A Minibinder on the DUF2004 Domain-Containing Protein from Acinetobacter, One Mutation at a Time

The target is a DUF2004 domain-containing protein from Acinetobacter, and the binder is a 93-residue minibinder that meets it mainly through helices 1 and 2. The site poses a mixed chemical problem. Two target aromatics, Y15 and F39, offer greasy surface, but they sit in loops whose backbone also offers hydrogen bonds. Around them lie acids (E37, D102, D108, D125) and two basic residues (K92, R93). A good binder has to cover the rings without leaving the polar groups unanswered. The structures here are predicted, and every verdict on binding is computed from them; nothing has been measured at the bench.

Target sequence: MKILETEVGILEFNYGWTKPISIDIDFQSFEINLVFEAFDGELVSDQQLNNYKLFKQEQSKYEGSILRLINEYILKESIQNKKFTPTSLVFKRDGSFGLLCDCDWDIDQGVVVILSPNEMVKNQDYFL
Starting binder sequence: EEERERYRREIDELVRRMIRLFEEAMEEIREVDDEERRKILRILRLQVKSVIRQLEELYEEYEGDPELRRQIEEDLRELRRLLDRVRELLSEN

This is the structural model for those sequences.
């Protein structure tokens, strides 16, 4: 099944249940890919949906946390080329979620801003 | 023993589904633009790594079952090759 109607909108199966969404970070708007982790034949779980609804309900606070966490990471790691680009907001089946970003300081791994269960920035392999 | 056979079947199904998704993704990325290709590859990386982690946990859990461990080792080798391929494709621009 390629299309799934949910309380959070119409999702398309594209190696996970996905749809485009918009977020604002540091006064810039980004169109990113919302991803609910799933294999073919699986639906979005109630926990994944509830976590996304919580994200949407508090979106401005999460967007502020994302900016703060990335800036703290850049400072802590002494990163000179500070360009990063949000690409995907991922809700895993274990209840964690985070924002994947491309970044100039690690083209291969990128970073993830983990928002739940604990806030941190790591390379994407840590989360994935 | 009934539980062990259930896990064996579940592992086989999980790995087969991952390989099927990988093959479908490889066909699709040949037909889409570069931005969509990268989106597909990022999601595929997520899924392959998720399966690898699940198998690694099972490997550690079943120290007393050498035959199941051998199956998991073979599956992990295949999945790690898929992961390497995804990483290579992401590096190509």
């Amino acid at each position: 099944m390629k299309i799934l109607e949910t309380e959070v909108g119409i999702l398309e199966f594209n190696y996970g249940w996905t749809k485009p969404i918009s977020i604002d970070i540091d006064f810039q708007s980004f169109e990113i890919n919302l991803v609910f982790e799933a294999f073919d034949g699986e639906l979005v779980s109630d926990q994944q949906l509830n976590n996304y609804k919580l994200f949407k309900q508090e979106q401005s606070k999460y967007e502020g946390s994302i900016l703060r966490l990335i800036n703290e990471y850049i400072l802590k790691e002494s990163i000179q080329n500070k360009k990063f680009t949000p690409t995907s907001l991922v809700f895993k089946r274990d209840g964690s979620f985070g924002l994947l970003c491309d970044c100039d300081w690690d083209i291969d791994q990128g970073v993830v801003v983990i928002l739940s269960p604990n806030e941190m920035v790591k390379n994407q392999d840590y989360f994935l | 023993e009934e539980e062990r056979e259930r896990y064996r079947r579940e592992i086989d199904e999980l790995v087969r589904r991952m390989i099927r998704l990988f093959e479908e993704a490889m066909e699709e990325i040949r037909e889409v633009d570069d931005e969509e290709r990268r989106k597909i590859l990022r999601i595929l990386r997520l899924q392959v790594k998720s399966v690898i982690r699940q198998l690694e946990e099972l490997y550690e859990e079943y120290e007393g079952d050498p035959e199941l461990r051998r199956q998991i080792e073979e599956d992990l080798r295949e999945l790690r090759r898929l992961l390497d391929r995804v990483r290579e494709l992401l590096s190509e621009n």

Each mutant is built on the running best, the strongest design so far, which at first is the starting binder. Try to answer each question before reading on.

1. Q: What is the expected affinity change for the R17Y variant? Binder residue 17 is on helix 1, where the arginine lies against target F39 and hydrogen-bonds to the backbone of D40.
A: A large increase is predicted, so R17Y becomes part of the running best. Y17 still packs on F39 and keeps the hydrogen bond to the D40 backbone, while adding packing on D40 itself. Q47 gives up its packing on Y15, evidently a tolerable loss. The likely reason is that an aromatic ring suits F39 better than a charged chain does, and tyrosine's hydroxyl can still hydrogen-bond.

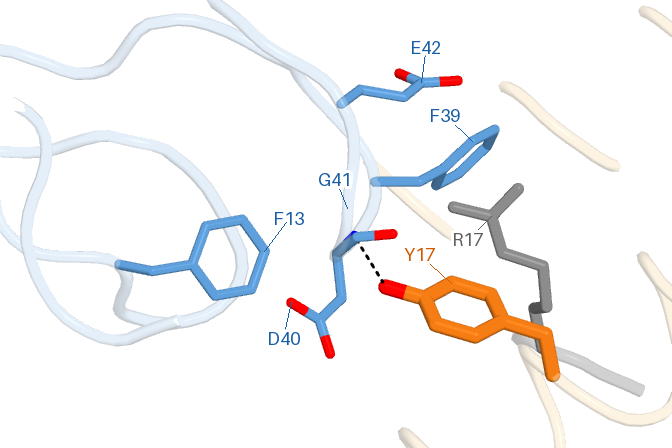
Close-up of R17Y, with the old side chain in gray, the new one in orange and target residues F13, F39, D40, G41 and E42 in blue. Each close-up shows one of several predicted models, with close polar atoms joined by dashes; only those that persist from model to model count as bonds in the text.

2. Q: Would the M18K, R42E, R45K variant bind the target less well than the running best? M18 is on helix 1, near F39; R42 and R45 are on helix 2.
A: Yes, far less well, by prediction, and the running best stands. Before the change, R42 packs on T87 and forms a salt bridge with target D102, while R45 hydrogen-bonds to Q124 and packs on L128. Afterwards the model can't place any of the three new side chains reliably. R42E probably hurts, since it puts a negative charge where the target already has one, but three mutations arrive together and their shares can't be separated.

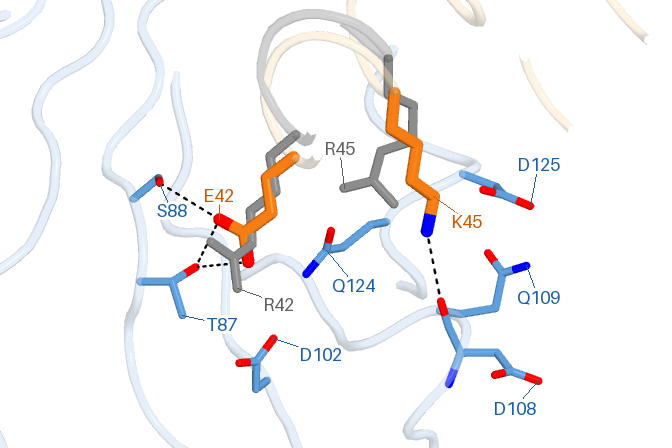
Close-up of R45K and R42E, with target residues T87, S88, D102, D108, Q109, Q124 and D125.

3. Q: True or false: relative to the running best, A25M with R53M would favor binding to the target. A25 is on helix 1 beside Y15, and R53 is near the end of helix 2.
A: False; the pair is predicted to disfavor binding strongly, and it is dropped. A25 packs on Y15 and hydrogen-bonds to it through its own backbone, while the R53 side chain hydrogen-bonds to the backbone of L128. Neither methionine settles into a dependable position in the model. Methionine can't replace arginine's hydrogen bond, which may be part of the trouble, though A25M could matter as much.

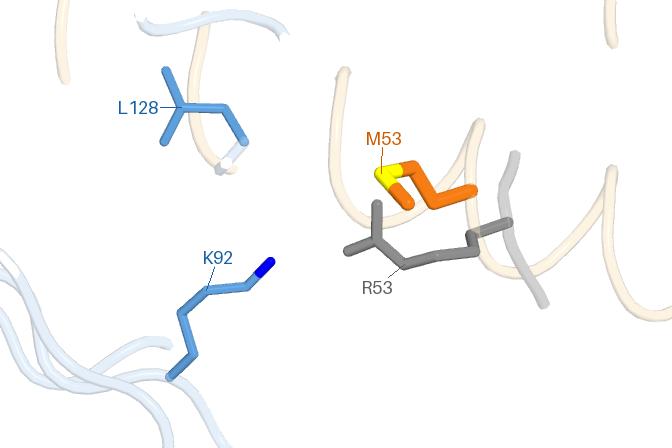
Close-up of R53M, with target residues K92 and L128.

4. Q: Assess whether E28K with I40V damages binding to the target. E28 is on helix 1 and I40 on helix 2, and both touch Y15.
A: It does; predicted binding suffers badly, and the running best is unchanged. E28 hydrogen-bonds to Y15, whereas K28 turns to N14 instead. V40 still packs on Y15, as the isoleucine did, but the backbone hydrogen bond from A25 to Y15 disappears. Y15 is therefore held by fewer contacts, which may contribute. Even so, these changes look modest beside so large a drop, and they don't fully explain it.

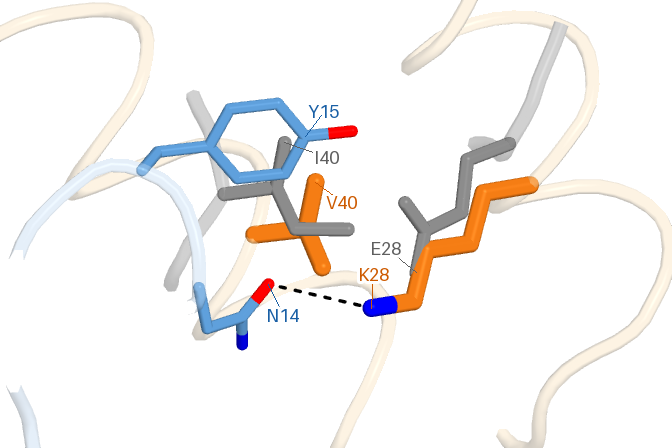
Close-up of E28K and I40V, with target residues N14 and Y15.

5. Q: I'm curious, and would appreciate your insight, about whether E28M with R42T leaves the target bound more firmly than the running best does.
A: No, much less firmly, according to the prediction, and the mutant is set aside. M28 only grazes Y15, where E28 had a hydrogen bond. T42 has slight contact with L100 and loses both the packing on T87 and the salt bridge to D102. Elsewhere L46 gains packing on K92 and K49 gains a hydrogen bond to the L128 backbone, but these don't rescue the design. Threonine carries no charge to pair with D102, a plausible part of the cost.

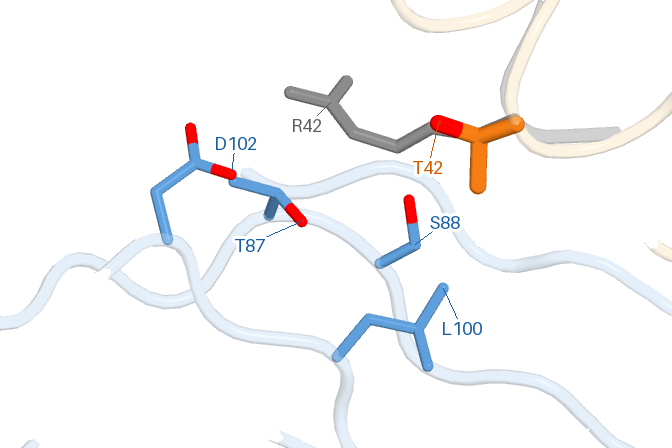
Close-up of R42T, with target residues T87, S88, L100 and D102.

6. Q: Any binding penalty from A25L, Q47L and K49A together? A25 is on helix 1; Q47 and K49 are on helix 2.
A: Yes, a large predicted penalty, and the running best stays put. Q47 starts out packed on F39 and hydrogen-bonded to the backbone of both Y15 and A38. K49 pairs with D125 by charge, hydrogen-bonds to its backbone and packs on L128. None of the three replacements has a trustworthy placement. Leucine and alanine side chains can't form hydrogen bonds, so lost polar contacts are a reasonable suspicion, but the blame can't be divided.

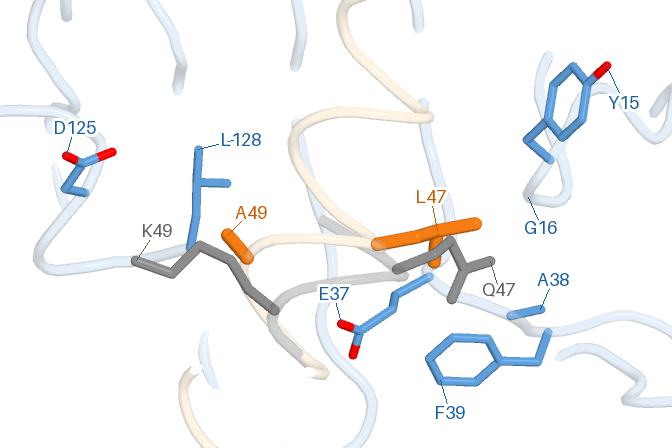
Close-up of Q47L and K49A, with target residues Y15, G16, E37, A38, F39, D125 and L128.

7. Q: What is the expected affinity change for the R53A variant? This time position 53 changes alone. The arginine sits close to target K92, a like charge, so removing it might seem harmless.
A: A large decrease is predicted, and R53 is kept. A53 has no lasting contact with the target, so the hydrogen bond to the L128 backbone is gone. Losses also appear at a distance: A25's backbone hydrogen bond to Y15, E36's hydrogen bond to N14 and R42's packing on T87. With only one mutation, the drop belongs to R53A. Apparently the arginine's polar reach is worth more than relief from K92.

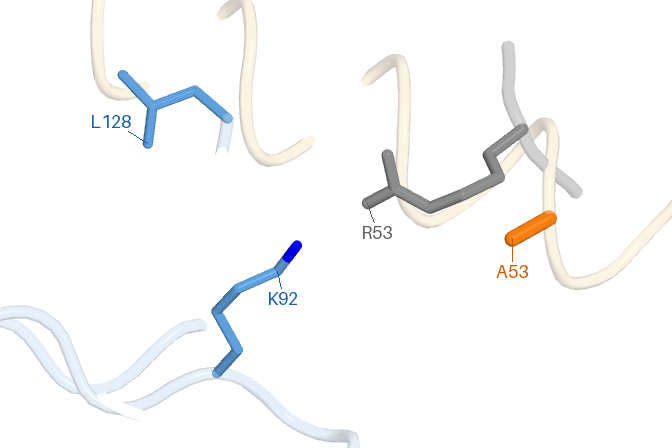
Close-up of R53A, with target residues K92 and L128.

8. Q: Would the L21W variant bind the target less well than the running best? L21 is on helix 1 and packs on Y15, so a larger aromatic might cover more of that ring.
A: Yes, far less well, in the computed ranking, so leucine stays. W21 still packs on Y15, and R45 even gains packing on Q124, but A25 loses its backbone hydrogen bond to Y15. This is another single mutation, so the result is L21W's own. Tryptophan is much bulkier than leucine, and the added size may disturb the fit around Y15.

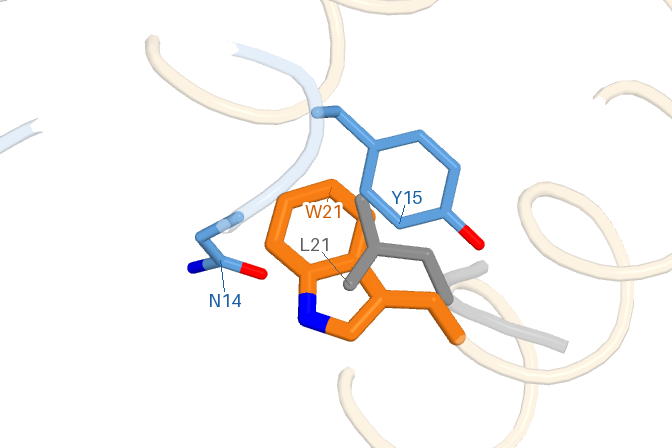
Close-up of L21W, the old binder laid onto the new pose, with target residues N14 and Y15.

9. Q: True or false: relative to the running best, the combination Y17E, I40R and V86L would favor binding to the target.
A: False; it is predicted to disfavor binding heavily, and nothing is carried forward. Y17 packs on F39 and D40, and I40 on helix 2 packs on Y15. V86, on helix 3, has no steady contact to lose. The model leaves all three new side chains uncertain. Y17E swaps a ring for a negative charge beside D40, which probably repels it, yet I40R may share the blame.

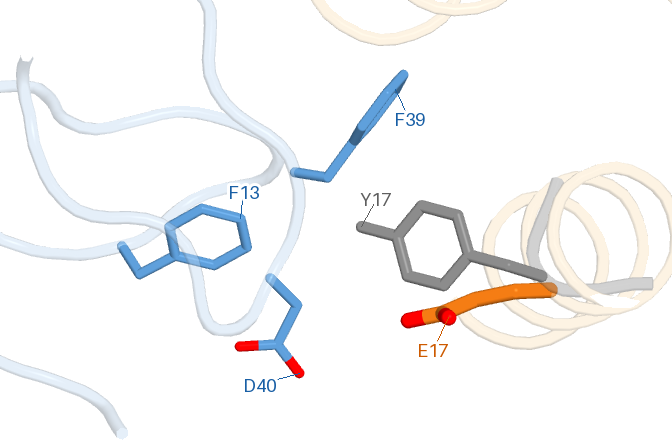
Close-up of Y17E, the variant laid onto the earlier design's pose, with target residues F13, F39 and D40.

10. Q: Assess whether E24N, E28D and I43N together damage binding to the target. Positions 24 and 28 are on helix 1, and 43 is on helix 2.
A: They don't; predicted binding improves clearly, and all three join the running best. N24 has as little contact with Y15 as E24 had, and D28 keeps the hydrogen bond to Y15. The most visible change is N43, which still packs on Y15 and V35, as the isoleucine did, and adds a hydrogen bond to the backbone of N14. S50 also gains packing on F39. A polar side chain next to exposed loop backbone may well help, though the gain belongs to the set.

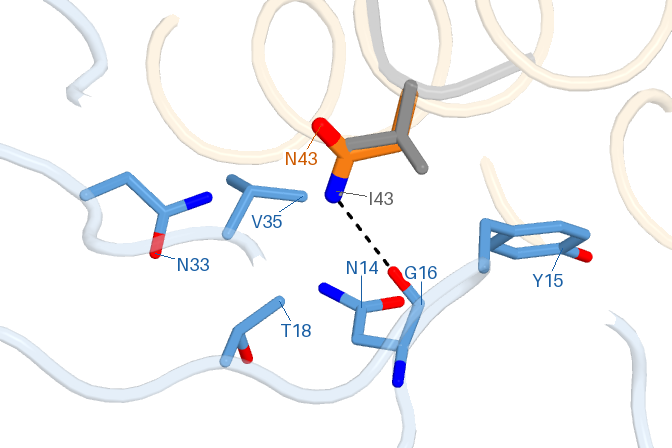
Close-up of I43N, with target residues N14, Y15, G16, T18, N33 and V35.

11. Q: I'm curious, and would appreciate your insight, about whether R42H with N43W leaves the target bound more firmly than the running best does.
A: No, far less firmly, the prediction says, and both are rejected. In the running best R42 packs on T87, while N43 combines its hydrogen bond to the N14 backbone with packing on Y15 and V35. Neither H42 nor W43 takes up a position the model trusts. Tryptophan is far larger than asparagine and may simply not fit there, but R42H could be just as costly.

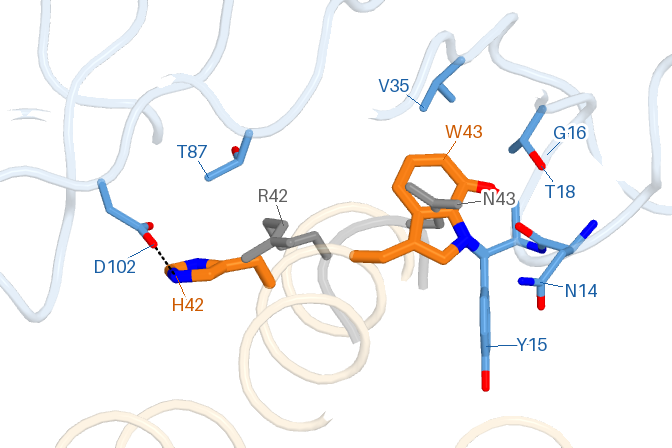
Close-up of N43W and R42H, with target residues N14, Y15, G16, T18, V35, T87 and D102.

12. Q: Any binding penalty from L14Y, Y17L and Q54D? The first two are on helix 1 and the third is on helix 2; all lie near F39.
A: Yes, a heavy one is predicted, and the running best holds. Y14 does pack on F39, where L14 had only slight contact. But L17 has no stable contact at all, and D54 loses the light touch Q54 had on F39. Q47 packs on Y15 but drops its hydrogen bond to that residue's backbone. Leucine has no hydroxyl to replace Y17's hydrogen bond to D40, a likely factor among three.

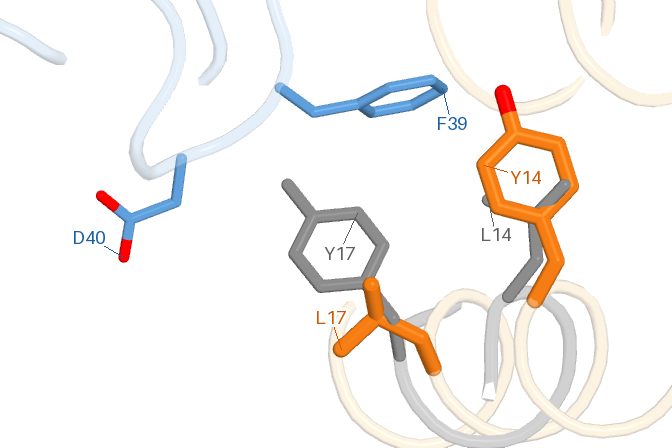
Close-up of Y17L and L14Y, with target residues F39 and D40.

13. Q: What is the expected affinity change for the I40Y, S50K, R53E variant, with all three mutations on helix 2?
A: A large decrease, by prediction, and it is not adopted. Y40 packs on both N14 and Y15, more than I40 managed. K50 stays on F39 but loses S50's hydrogen bond to E37, and E53 loses R53's hydrogen bond to the L128 backbone. E36 also lets go of N14, while Q47 gains packing on Y15 and S91 a hydrogen bond to D108. The lost polar contacts may outweigh the extra packing, but no single mutation can be singled out.

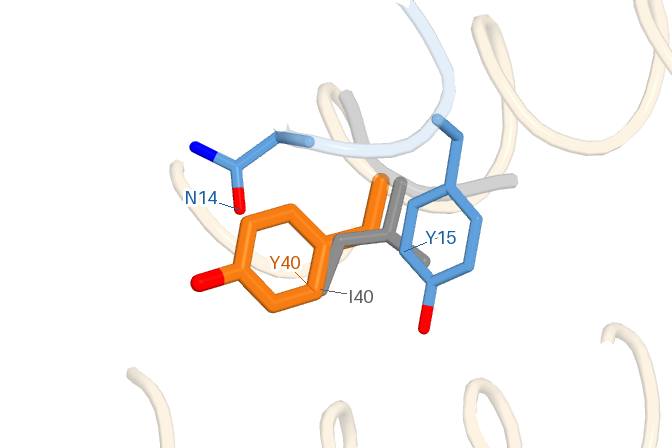
Close-up of I40Y, with target residues N14 and Y15.

14. Q: Would the L14W, E36L variant bind the target less well than the running best? L14 is on helix 1, and E36 is at the start of helix 2.
A: Yes, far less well, as modelled, and the pair is discarded. W14 packs on F39 more fully than L14 did, and Q47 gains packing on Y15. Against that, L36 has only faint contact with N14, where E36 had a hydrogen bond. Leucine's side chain can't make that bond, which may count, though the contacts alone hardly account for so large a fall.

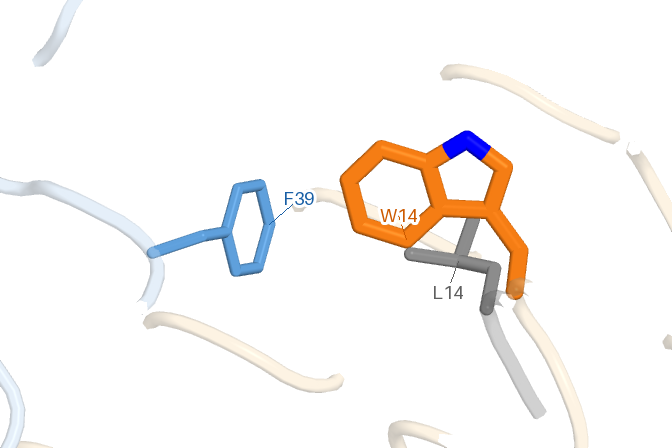
Close-up of L14W, with target residue F39.

15. Q: True or false: relative to the running best, N43I with L46Y would favor binding to the target. Both positions are on helix 2, and N43I restores the starting binder's residue there.
A: False; binding is predicted to be strongly disfavored, so N43 and L46 remain. N43 contributes its hydrogen bond to the N14 backbone and its packing on Y15 and V35, while L46 packs on E37, V90 and L128. Both new side chains end up without a reliable position. Isoleucine can't make the asparagine's hydrogen bond, but it served in the starting binder, so L46Y may carry much of the harm.

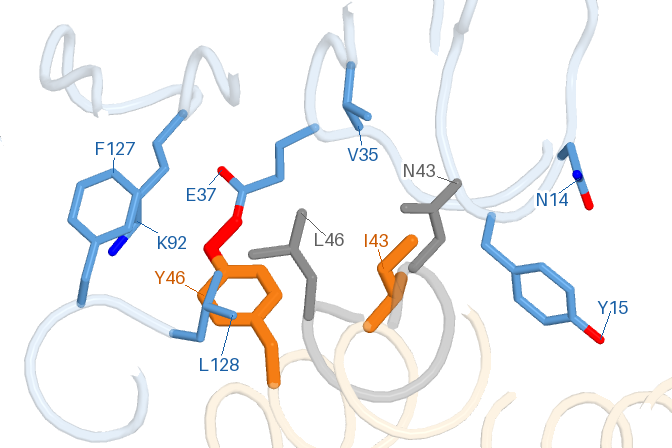
Close-up of L46Y and N43I, with target residues N14, Y15, V35, E37, K92, F127 and L128.

16. Q: Assess whether K49Y with Q54E damages binding to the target. Both are on helix 2, K49 near D125 and L128, Q54 at the edge of F39.
A: It doesn't; predicted binding improves clearly, and both mutations enter the running best. Y49 hydrogen-bonds to D125 and packs on D125 and L128, where K49 had bonded to the D125 backbone and packed on L128 alone. E54 now packs on F39 and forms a salt bridge with R93. L44 and Q47 gain packing on Y15, though Q47 gives up F39. Opposite charges at E54 and R93 probably help, but the two mutations share the credit.

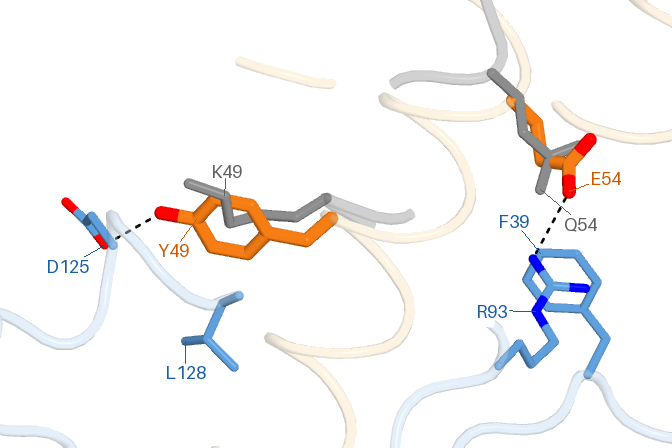
Close-up of K49Y and Q54E, with target residues F39, R93, D125 and L128.

17. Q: I'm curious, and would appreciate your insight, about whether E1M leaves the target bound more firmly than the running best does. Residue 1 is in the loop at the binder's very start.
A: No, just as firmly, as far as the prediction can tell, so the running best is kept as it is. Neither E1 nor M1 has steady contact with the target, which fits the lack of any real change.

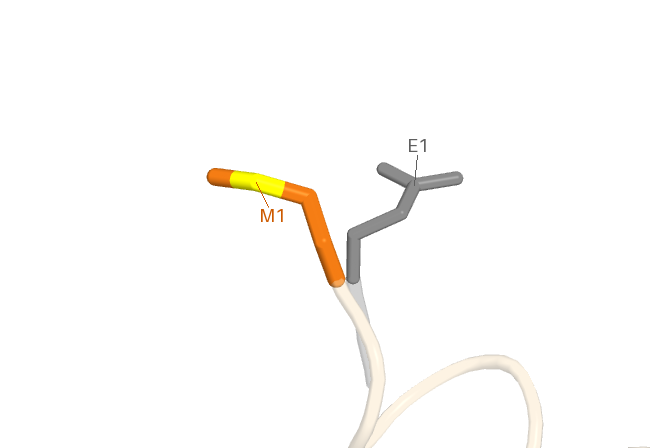
Close-up of E1M, where no target residue is close enough to be drawn.

The overall best is therefore the K49Y, Q54E mutant, which also carries R17Y, E24N, E28D and I43N. It is predicted to bind far better than the starting binder, with a confidently modelled interface.

Final binder sequence: EEERERYRREIDELVRYMIRLFENAMEDIREVDDEERRKILRNLRLQVYSVIRELEELYEEYEGDPELRRQIEEDLRELRRLLDRVRELLSEN

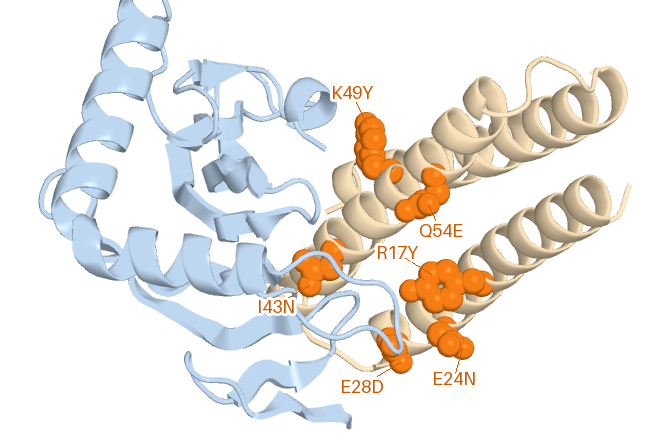
The whole final complex, target in pale blue and binder in pale orange, with the side chains that differ from the start shown as orange spheres.

What does this target want from a binder? The predictions favor covering its two loop aromatics while answering the polar groups around them. At F39, position 17 is best as tyrosine, a ring that can also hydrogen-bond to the D40 backbone; arginine is weaker, and glutamate and leucine appear only in failing combinations. At Y15, the predictions favor modest side chains: leucine at 21, where tryptophan alone is harmful, alanine at 25 and isoleucine at 40. More packing isn't enough, since larger residues at 14 and 40 gain contacts in mutants that still fall.

Polar partners matter as much. R53 should stay, because alanine alone costs a great deal there, and methionine and glutamate fare no better in company. Q47 and N43 answer loop backbone, an acid at 28 bonds to Y15, and E36 reaches N14. Charge should be matched: arginine at 42 for D102, arginine at 87 for D125, and glutamate at 54 for R93. Position 49 works with tyrosine, which both packs and hydrogen-bonds, and leucine at 46 covers E37 and L128. Much of this advice rests on mutations tested together, so outside R17Y, L21W and R53A it is best held as a strong hint. What to avoid is clearer: bulk crowded against Y15, greasy side chains where a hydrogen bond is needed, and negative charge facing the target's acids.